Engineer: What is the target?

Analyst: A bacterial protein with an IS200-like transposase domain. The site spans helices, strands and a short loop, mixing hydrophobic and charged side chains.

Engineer: The target sequence is: MNKNFATNRRSIRLPGFDYSEYGYYFVTICTYNREPLFGEIINGKIKLNDAGRIVFDEWNNTANIRKNVELDIFTVMPNHFHAIIKINRPVGANTPNEDRAYINTPNEDRAYINTPNEDRAYINTPLQSPKNNLGAIIRGFKSATTTKINLLLNSPGVPVWQRNYYEHIVREEDELNNIRQYILENPHSWVRDENNPKNF

The starting antibody Fv, numbered sequentially along each chain, is: VH: QVQLVQSGSELKKPGASVKVSCKASGYLYGQDTMNWVRQAPGQGLEWMGWIEIIDGKPTYAQGFTGRFVFSLDTSVSTAYLQISSLKAEDTAVYYCARSGTTLGKKPSGIGSMDVWGQGTTVTVSS VL: DIQMTQSPSTLSASVGDRVTITCRASQSIIYNLAWYQQKPGKAPKLLIYKADSLASGVPSRFSGSGSGTEFTLTISSLQPDDFATYYCQQTYSTPRTFGQGTKLEIK

Predicted complex (target, then binder):
Amino acid sequence: MNKNFATNRRSIRLPGFDYSEYGYYFVTICTYNREPLFGEIINGKIKLNDAGRIVFDEWNNTANIRKNVELDIFTVMPNHFHAIIKINRPVGANTPNEDRAYINTPNEDRAYINTPNEDRAYINTPLQSPKNNLGAIIRGFKSATTTKINLLLNSPGVPVWQRNYYEHIVREEDELNNIRQYILENPHSWVRDENNPKNF
Amino acid sequence: QVQLVQSGSELKKPGASVKVSCKASGYLYGQDTMNWVRQAPGQGLEWMGWIEIIDGKPTYAQGFTGRFVFSLDTSVSTAYLQISSLKAEDTAVYYCARSGTTLGKKPSGIGSMDVWGQGTTVTVSS
Amino acid sequence: DIQMTQSPSTLSASVGDRVTITCRASQSIIYNLAWYQQKPGKAPKLLIYKADSLASGVPSRFSGSGSGTEFTLTISSLQPDDFATYYCQQTYSTPRTFGQGTKLEIK
């Protein structure tokens, strides 16, 4: 399979394709040069090192930052990262529009709402397409992990991730369950994994 | 569907130790955490900390960094809370609770505790 | 650490009443707040996560709202089964602190 196929195709956006569709996205992000930066597989289980731990924690933090995002299963492999992420439609008119309404309506509620600039990155953009939200999530994740890992390793300016990532919208329950199973089994299947240097 | 079953109530003397178990039925994902929550008689809920399933790394709230030890045995899907040098003020109900992903179901949100054990009462009296 | 303050500490109400419980965080937690219900002798039960998302199996008369530092739990028409103690909890950072609780009593 072409690991970077979706990334190259995604740089050319087709007019009329509904990138605002909410639902589950399968993403894969590989390390620069497929370096096994995040740990090793021992007895079919990932043993994260400190860099891998940073990746694990930073992905979990995505749920704290982005309201209409829910984390499904994910795995940190020695040289790549798989996740399923659900991008929800804003719940009714109240959840994201309440944040906008509190900021843009009469001042009854302004005293307890953050300033507009602090909320703009993720709270005040409830009408962004799901695709734009995913791109921002992945860029932020890659940036934050790169910063923290390079601080850890005293290696400023060294790339951690490949520039692009694979993404795939998951439209059917059977496919979703198959991908969940793939992610769950990925550490057990590392011996045969095409990203494992031993299989080059 | 995860269920959490805790070990039975304990009556202890000051200075003794206790080990509370919390066995999960069903699968725990590496991204899940097992939380420990204390409730003293007539009091509210107090987050003691958690242990992360991926690598058994514990995190303790302030005040629980000494005599309280979390551990995990993934071979039997069981988390443990050990309290050493028991004091009368350790008398409480101790809950385990999972935070994590609900596969194929409505997500519960990271950090919220969607599955709770029944609680283990530890009574410390002289 | 983020302090969570609930108001009121005790609330008396009748069946059919609309009830509102508030929770304030000492700093912004964005929307990372959970609400729990606890009845005497039982484990807590998750009601609301991420400020306003209803947990599985929770009746629709329960709702949550708020963001930043101010949050509310509302019961639109109180039922006999709703007399319990309610806790908020911030889910933004460790330590994952609880509010002190609100006891909802029958009037």
């Amino acid at each position: 399979m072409n690991k970077n196929f979706a990334t190259n195709r995604r740089s050319i956006r087709l007019p009329g394709f509904d990138y605002s569709e909410y639902g589950y996205y399968f993403v894969t992000i590989c390390t620069y040069n497929r370096e096994p930066l995040f740990g090793e597989i021992i007895n079919g289980k990932i043993k994260l090192n400190d860099a891998g731990r940073i990746v694990f924690d930073e992905w979990n933090n995505t749920a704290n930052i982005r309201k209409n995002v829910e984390l499904d299963i994910f795995t940190v492999m020695p040289n790549h990262f798989h996740a399923i992420i659900k991008i929800n439609r804003p719940v009714g008119a109240n959840t994201p529009n309440e944040d906008r309404a509190y900021i843009n309506t009469p001042n009854e509620d302004r005293a307890y709402i953050n300033t507009p600039n602090e909320d703009r990155a993720y709270i005040n953009t409830p009408l962004q397409s799901p695709k734009n939200n995913l791109g921002a999530i992945i860029r932020g994740f890659k940036s934050a992990t790169t910063t923290k890992i390079n601080l850890l390793l005293n290696s400023p300016g060294v790339p951690v991730w490949q520039r692009n990532y694979y993404e795939h919208i998951v439209r059917e329950e059977d496919e979703l369950n198959n991908i969940r199973q793939y992610i769950l089994e990925n550490p057990h299947s590392w011996v045969r994994d095409e990203n494992n240097p031993k299989n080059f | 569907q995860v269920q959490l079953v805790q070990s039975g109530s304990e009556l202890k003397k000051p200075g003794a130790s206790v080990k509370v178990s919390c066995k999960a039925s069903g699968y725990l994902y590496g991204q899940d955490t097992m939380n420990w929550v204390r409730q003293a008689p007539g009091q509210g809920l107090e987050w003691m900390g958690w242990i992360e399933i991926i690598d058994g790394k514990p995190t303790y709230a302030q005040g629980f960094t000494g005599r309280f030890v979390f551990s995990l045995d993934t071979s039997v899907s069981t988390a443990y809370l050990q309290i050493s040098s028991l004091k009368a003020e350790d008398t409480a109900v101790y809950y385990c609770a999972r935070s994590g992903t609900t596969l194929g179901k409505k997500p519960s949100g990271i950090g919220s505790m969607d599955v709770w054990g029944q609680g283990t009462t530890v009574t410390v009296s002289s | 650490d983020i302090q969570m303050t609930q108001s009121p500490s005790t609330l008396s109400a009748s069946v059919g009443d609309r009830v509102t419980i508030t929770c304030r965080a000492s700093q912004s937690i964005i929307y990372n707040l959970a609400w729990y219900q606890q009845k005497p002798g039982k484990a807590p039960k998750l009601l609301i996560y991420k400020a306003d998302s209803l947990a599985s199996g929770v009746p629709s008369r329960f709702s949550g709202s708020g963001s930043g530092t101010e949050f509310t739990l509302t019961i639109s028409s109180l039922q006999p089964d709703d007399f319990a103690t309610y806790y908020c909890q911030q889910t933004y950072s460790t330590p994952r602190t609880f509010g002190q609780g609100t006891k909802l009593e029958i009037k």

Analyst: Every structure and binding verdict here is computed, not measured.

Engineer: Heavy Q31 packs against target F56, I73 and F74 and hydrogen-bonds to the D72 and F74 backbone; heavy I54 contacts F56. What is the net effect of Q31D with I54V?

Analyst: A large predicted loss, with no reliable pose. Both side chains shorten, and aspartate may be repelled by D72, but their effects are inseparable.

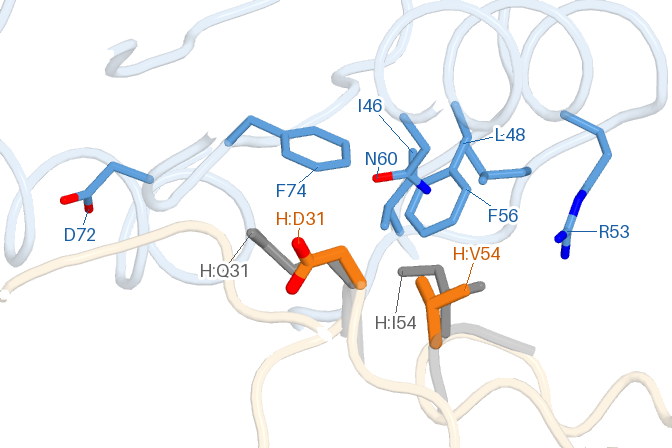
Heavy Q31D and I54V overlaid on the parent's pose near target F56, D72 and F74, with old side chains gray, new ones orange and target residues blue. Dashes in these pictures mark polar contacts in a single prediction; only those that persist from model to model count as bonds in the text.

Engineer: Light S53 has no steady contact. Does S53Y undermine the parent?

Analyst: No, it improves predicted binding and becomes the parent. Tyrosine packs against target K67 and E70 and hydrogen-bonds to the K67 backbone, probably reaching where serine cannot. Light Y49 also gains a hydrogen bond to E70, and light Y31 reaches N64.

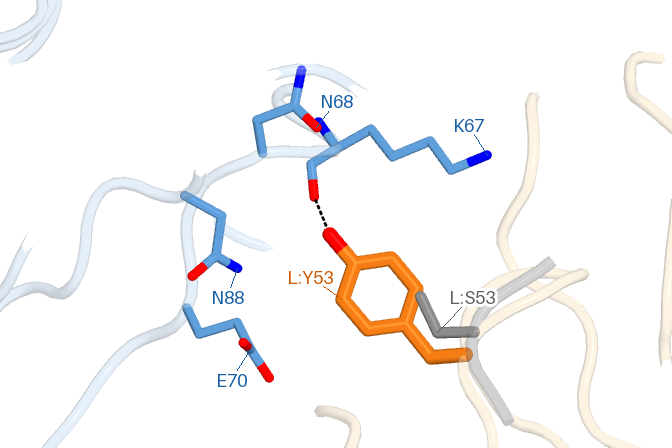
Light S53Y beside target K67 and E70.

Engineer: Light Y31 packs along target N64, R66 and K67, hydrogen-bonding to their backbone. With light Y31T and heavy Q31V, which replaces the glutamine against F56, would binding strengthen?

Analyst: No, it is predicted to weaken sharply, and placement is uncertain. Valine cannot make glutamine's hydrogen bonds and threonine lacks the ring; either could matter.

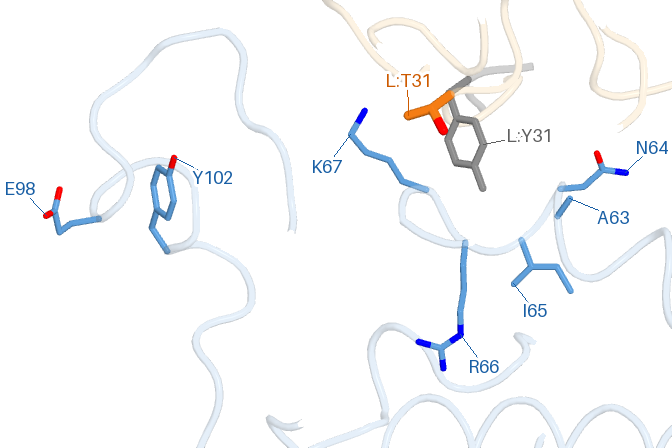
Light Y31T near target N64, R66 and K67.

Engineer: Light K50 hydrogen-bonds to the backbone of target A63, R66, K67 and V69. Does K50R improve affinity?

Analyst: No, predicted affinity drops steeply, without a dependable pose. The charge is kept, so shape probably matters: lysine's compact tip may fit among backbone carbonyls where arginine's broad group cannot.

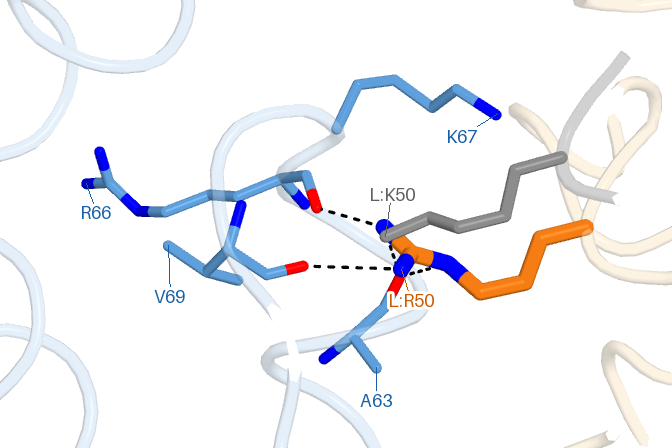
Light K50R near target A63, R66, K67 and V69.

Engineer: Heavy S108 has no steady contact, while light Y49 hydrogen-bonds to target E70. Do S108T and Y49L reduce affinity?

Analyst: Yes, greatly, in the prediction, and docking is unresolved. Leucine cannot make that hydrogen bond, though S108T may contribute.

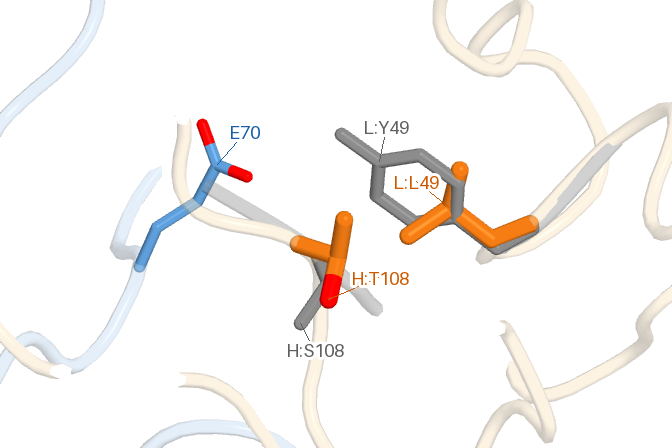
Heavy S108T and light Y49L overlaid on the parent's pose near target E70.

Engineer: Heavy G30 grazes target F56, heavy T102 has no steady contact, and light Y31 lines the R66–K67 loop. What is the net effect of G30E, T102V and Y31F?

Analyst: A large predicted loss, with no trustworthy pose. Phenylalanine lacks tyrosine's hydroxyl, but no single mutation can be blamed.

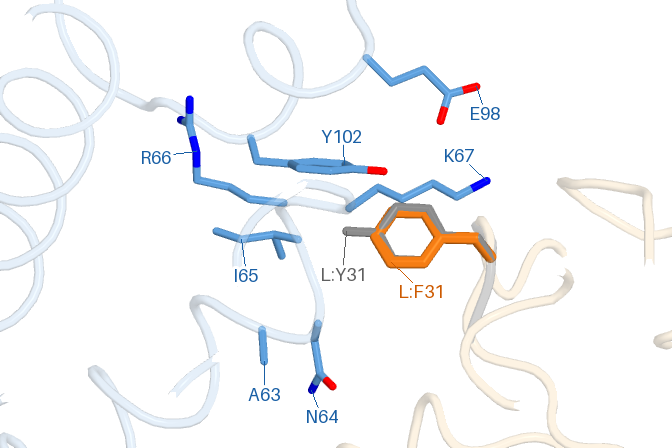
Light Y31F overlaid on the parent's pose near target N64, R66 and K67.

Engineer: Heavy P107 rests against target E70. Does P107A undermine the parent when joined by heavy G30F and light Y31E, at those same F56 and loop contacts?

Analyst: Yes, predicted binding falls far. F30 packs against target F56, F74 and T75, but A107 only brushes E70 and L71, and E31 keeps just K67. Light K50 loses its K67 and V69 bonds. The looser hold on the loop probably outweighs the new packing.

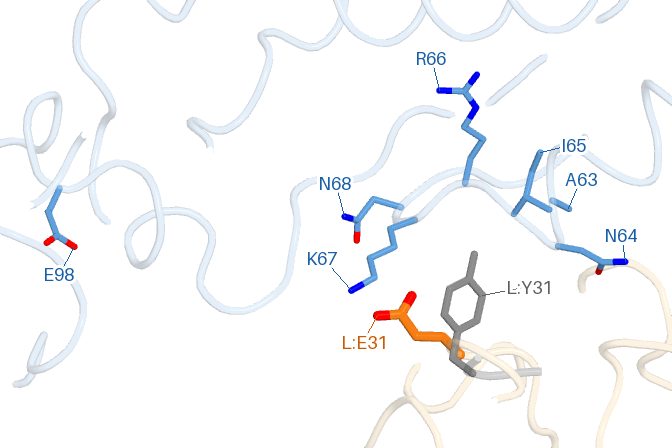
Light Y31E near target N64, R66 and K67.

Engineer: Heavy T101 contacts target D72 and hydrogen-bonds to the L71 backbone, heavy G104 skims N177 and R180, and light Y53 lies against K67 and E70. Would T101I, G104K and Y53V strengthen binding?

Analyst: No, predicted binding stays about level, and the parent stays. I101 keeps D72, the K104 backbone hydrogen-bonds to R180, and heavy K105 gains target Y24 and E173. V53 only grazes K67, and light K50 loses backbone bonds. Gains and losses may cancel.

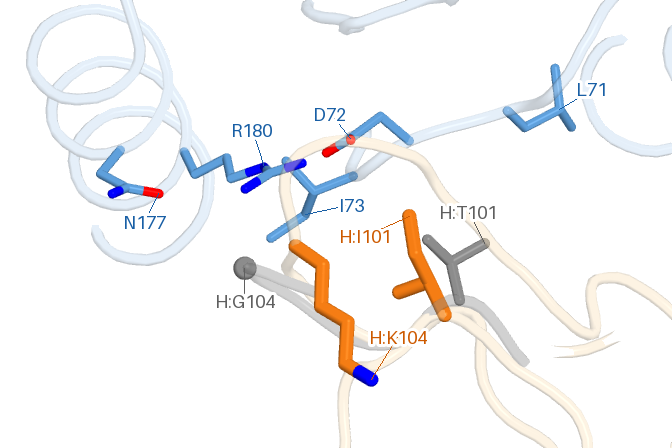
Heavy T101I and G104K near target L71, D72 and R180.

Engineer: Heavy Y29 packs against target I73 and L184. Does Y29K improve affinity?

Analyst: No, predicted affinity plunges and no convincing pose emerges. This hydrophobic patch probably suits a ring better than a flexible, charged chain.

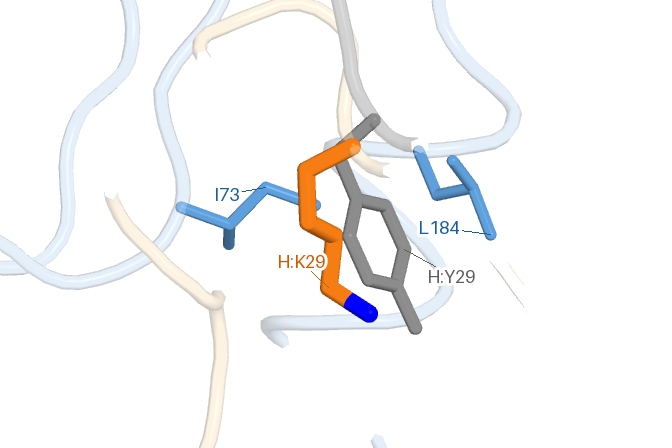
Heavy Y29K overlaid on the parent's pose near target I73 and L184.

Engineer: Heavy I110 contacts target A63, and light Y53 covers K67 and E70. Do I110V and Y53I reduce affinity?

Analyst: Yes, the predicted drop is large, and the pose shifts. V110 merely brushes N60, A63 and L71, while I53 has no steady contact. Thinner packing at either position could be responsible.

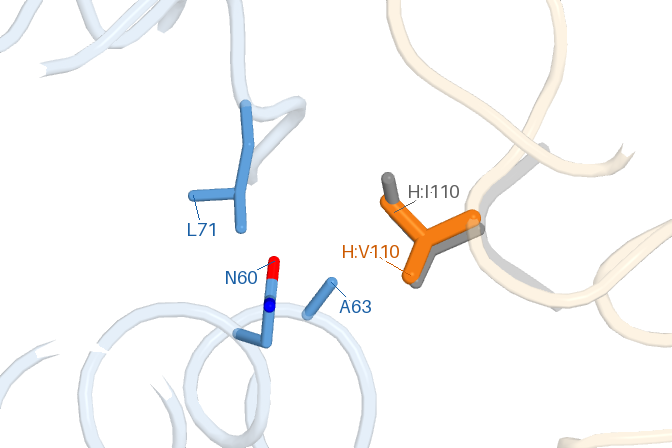
Heavy I110V near target N60, A63 and L71.

Engineer: Heavy G30 grazes target F56, light Y31 hydrogen-bonds along the loop, and light P95 has no steady contact. What is the net effect of G30E, Y31F and P95I?

Analyst: A predicted gain, making this the parent. F31 packs along N64, I65, R66 and K67, suggesting the ring can serve without its hydroxyl. E30 lightly touches K45, I46 and F56; I95 has no steady contact. G30E and Y31F fare far worse with T102V in place of P95I, which the contacts don't explain.

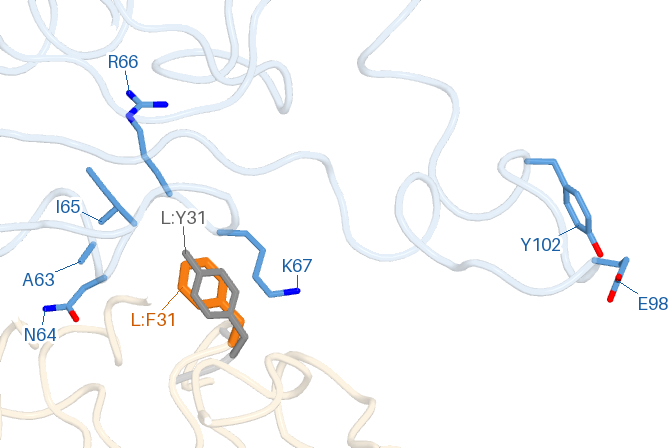
Light Y31F against target N64, I65, R66 and K67.

Engineer: Neither heavy G56 nor heavy T102 steadily touches the target. Do G56D and T102V undermine the parent?

Analyst: No, they build on its predicted binding and are carried forward. V102 packs against target D72 and I73, although heavy T101 loses its L71 bond and heavy L103 leaves R180. Valine's nonpolar surface may suit I73, but its earlier showing suggests context matters, and D56 could contribute despite having no steady contact.

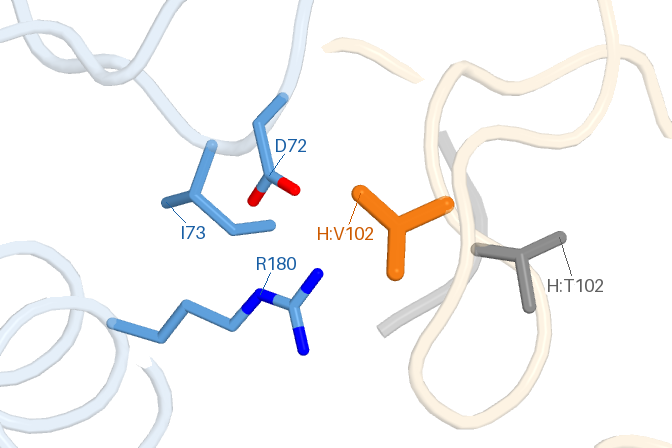
Heavy T102V near target D72 and I73.

Engineer: Heavy Q31 still hydrogen-bonds to the target's D72 and F74 backbone, and heavy I110 contacts A63 and L71. Would Q31D with I110S strengthen binding?

Analyst: No, the prediction is much weaker, with placement in doubt. Aspartate cannot donate hydrogen bonds as glutamine does, and serine offers little hydrophobic surface; both may cost.

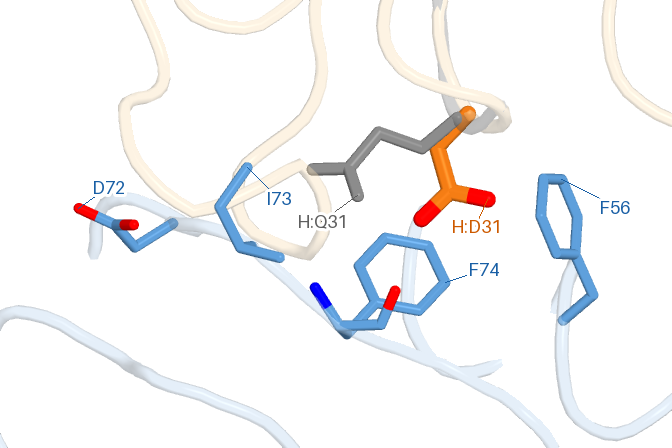
Heavy Q31D overlaid on the parent's pose near target F56, D72 and F74.

Engineer: Heavy P107 now contacts target Y24, E70 and K86. Light D52 salt-bridges K67, and light Y53 touches K67, E70 and N88. Do P107A, D52S and Y53T improve affinity?

Analyst: No, predicted affinity falls steeply, leaving no credible pose. Losing a charge pair and two packing surfaces together is a plausible cause.

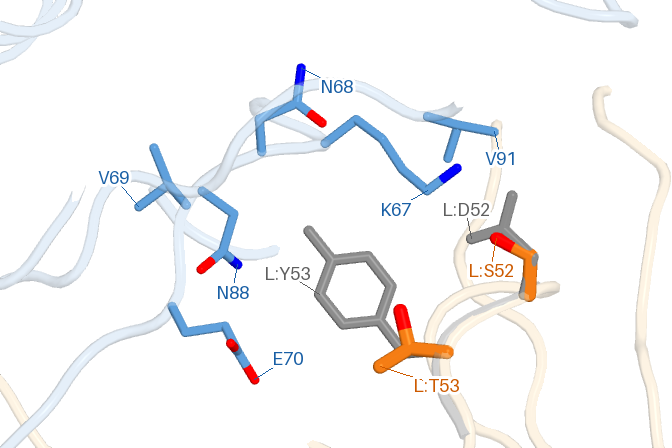
Light Y53T and D52S overlaid on the parent's pose near target K67, E70 and N88.

Engineer: Heavy Y29 rests on target I73 and L184, heavy I110 on A63 and L71, and light I30 skims N64. Do Y29N, I110R and I30L reduce affinity?

Analyst: Yes, severely in the prediction, and docking is uncertain. Polar groups replace hydrophobic contacts at both heavy positions, which may explain it.

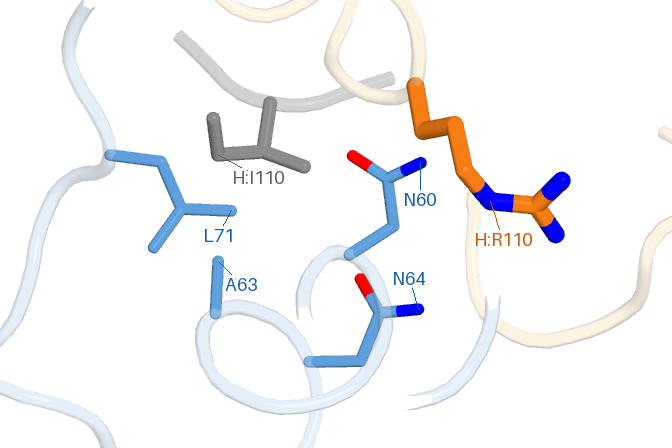
Heavy I110R overlaid on the parent's pose near target A63 and L71.

Engineer: Heavy I54 packs against target L48 and F56. What is the net effect of I54T?

Analyst: A large predicted loss. Threonine keeps F56 but loses L48. With valine also appearing in a much weaker mutant, this spot probably needs isoleucine's full nonpolar reach.

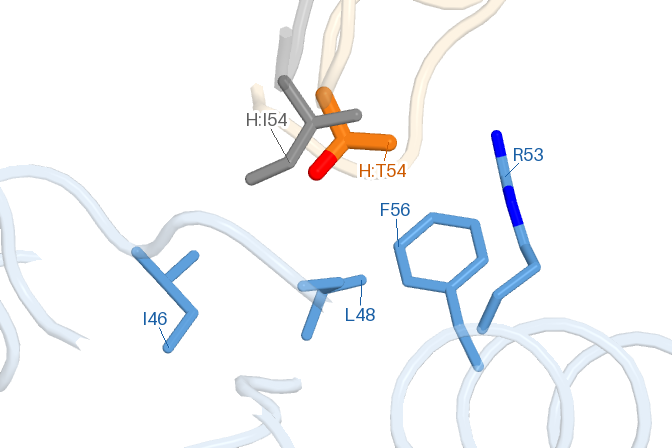
Heavy I54T near target L48 and F56.

Engineer: Heavy Y27 contacts target L184, light D52 pairs with K67, and light T91 grazes N64. Do Y27S, D52S and T91S undermine the parent?

Analyst: Yes, predicted binding is far worse, with no settled pose. The missing ring or salt bridge could be responsible, but neither is isolated.

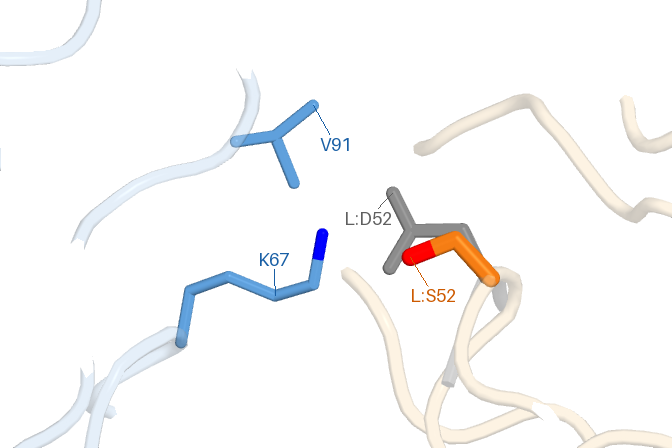
Light D52S overlaid on the parent's pose near target K67.

Engineer: Which design is best overall?

Analyst: The one with heavy G30E, G56D and T102V and light Y31F, S53Y and P95I. It is predicted to bind far better than the start, with a confidently modelled interface: VH: QVQLVQSGSELKKPGASVKVSCKASGYLYEQDTMNWVRQAPGQGLEWMGWIEIIDDKPTYAQGFTGRFVFSLDTSVSTAYLQISSLKAEDTAVYYCARSGTVLGKKPSGIGSMDVWGQGTTVTVSS VL: DIQMTQSPSTLSASVGDRVTITCRASQSIIFNLAWYQQKPGKAPKLLIYKADYLASGVPSRFSGSGSGTEFTLTISSLQPDDFATYYCQQTYSTIRTFGQGTKLEIK

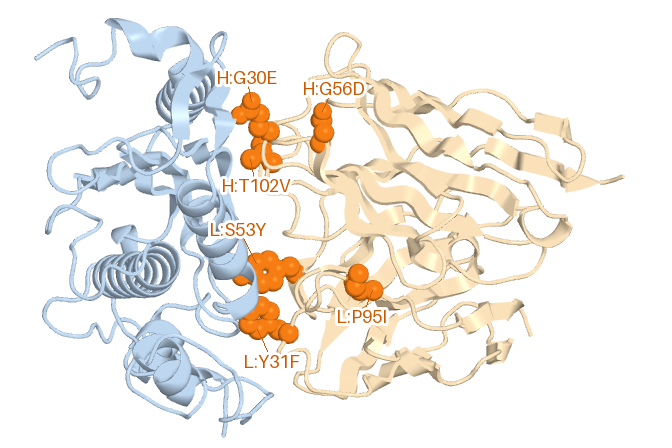
The final complex, target pale blue and binder pale orange, with side chains that differ from the start as orange spheres.

Engineer: What does this target want from a binder?

Analyst: The predictions favor hydrophobic cover from the heavy chain: Y29 on target I73 and L184, and I54 on L48 and F56. Around the target loop, they favor light K50 for backbone hydrogen bonds and light Y53 against K67 and E70. Single mutations support each of these.

Combined mutations suggest keeping heavy Q31 for the D72 and F74 backbone, heavy Y27, P107 and I110 for packing, an aromatic ring at light 31, light Y49 for E70 and light D52 for K67. The predictions disfavor smaller or more polar side chains on the hydrophobic patches, and even arginine in place of light K50.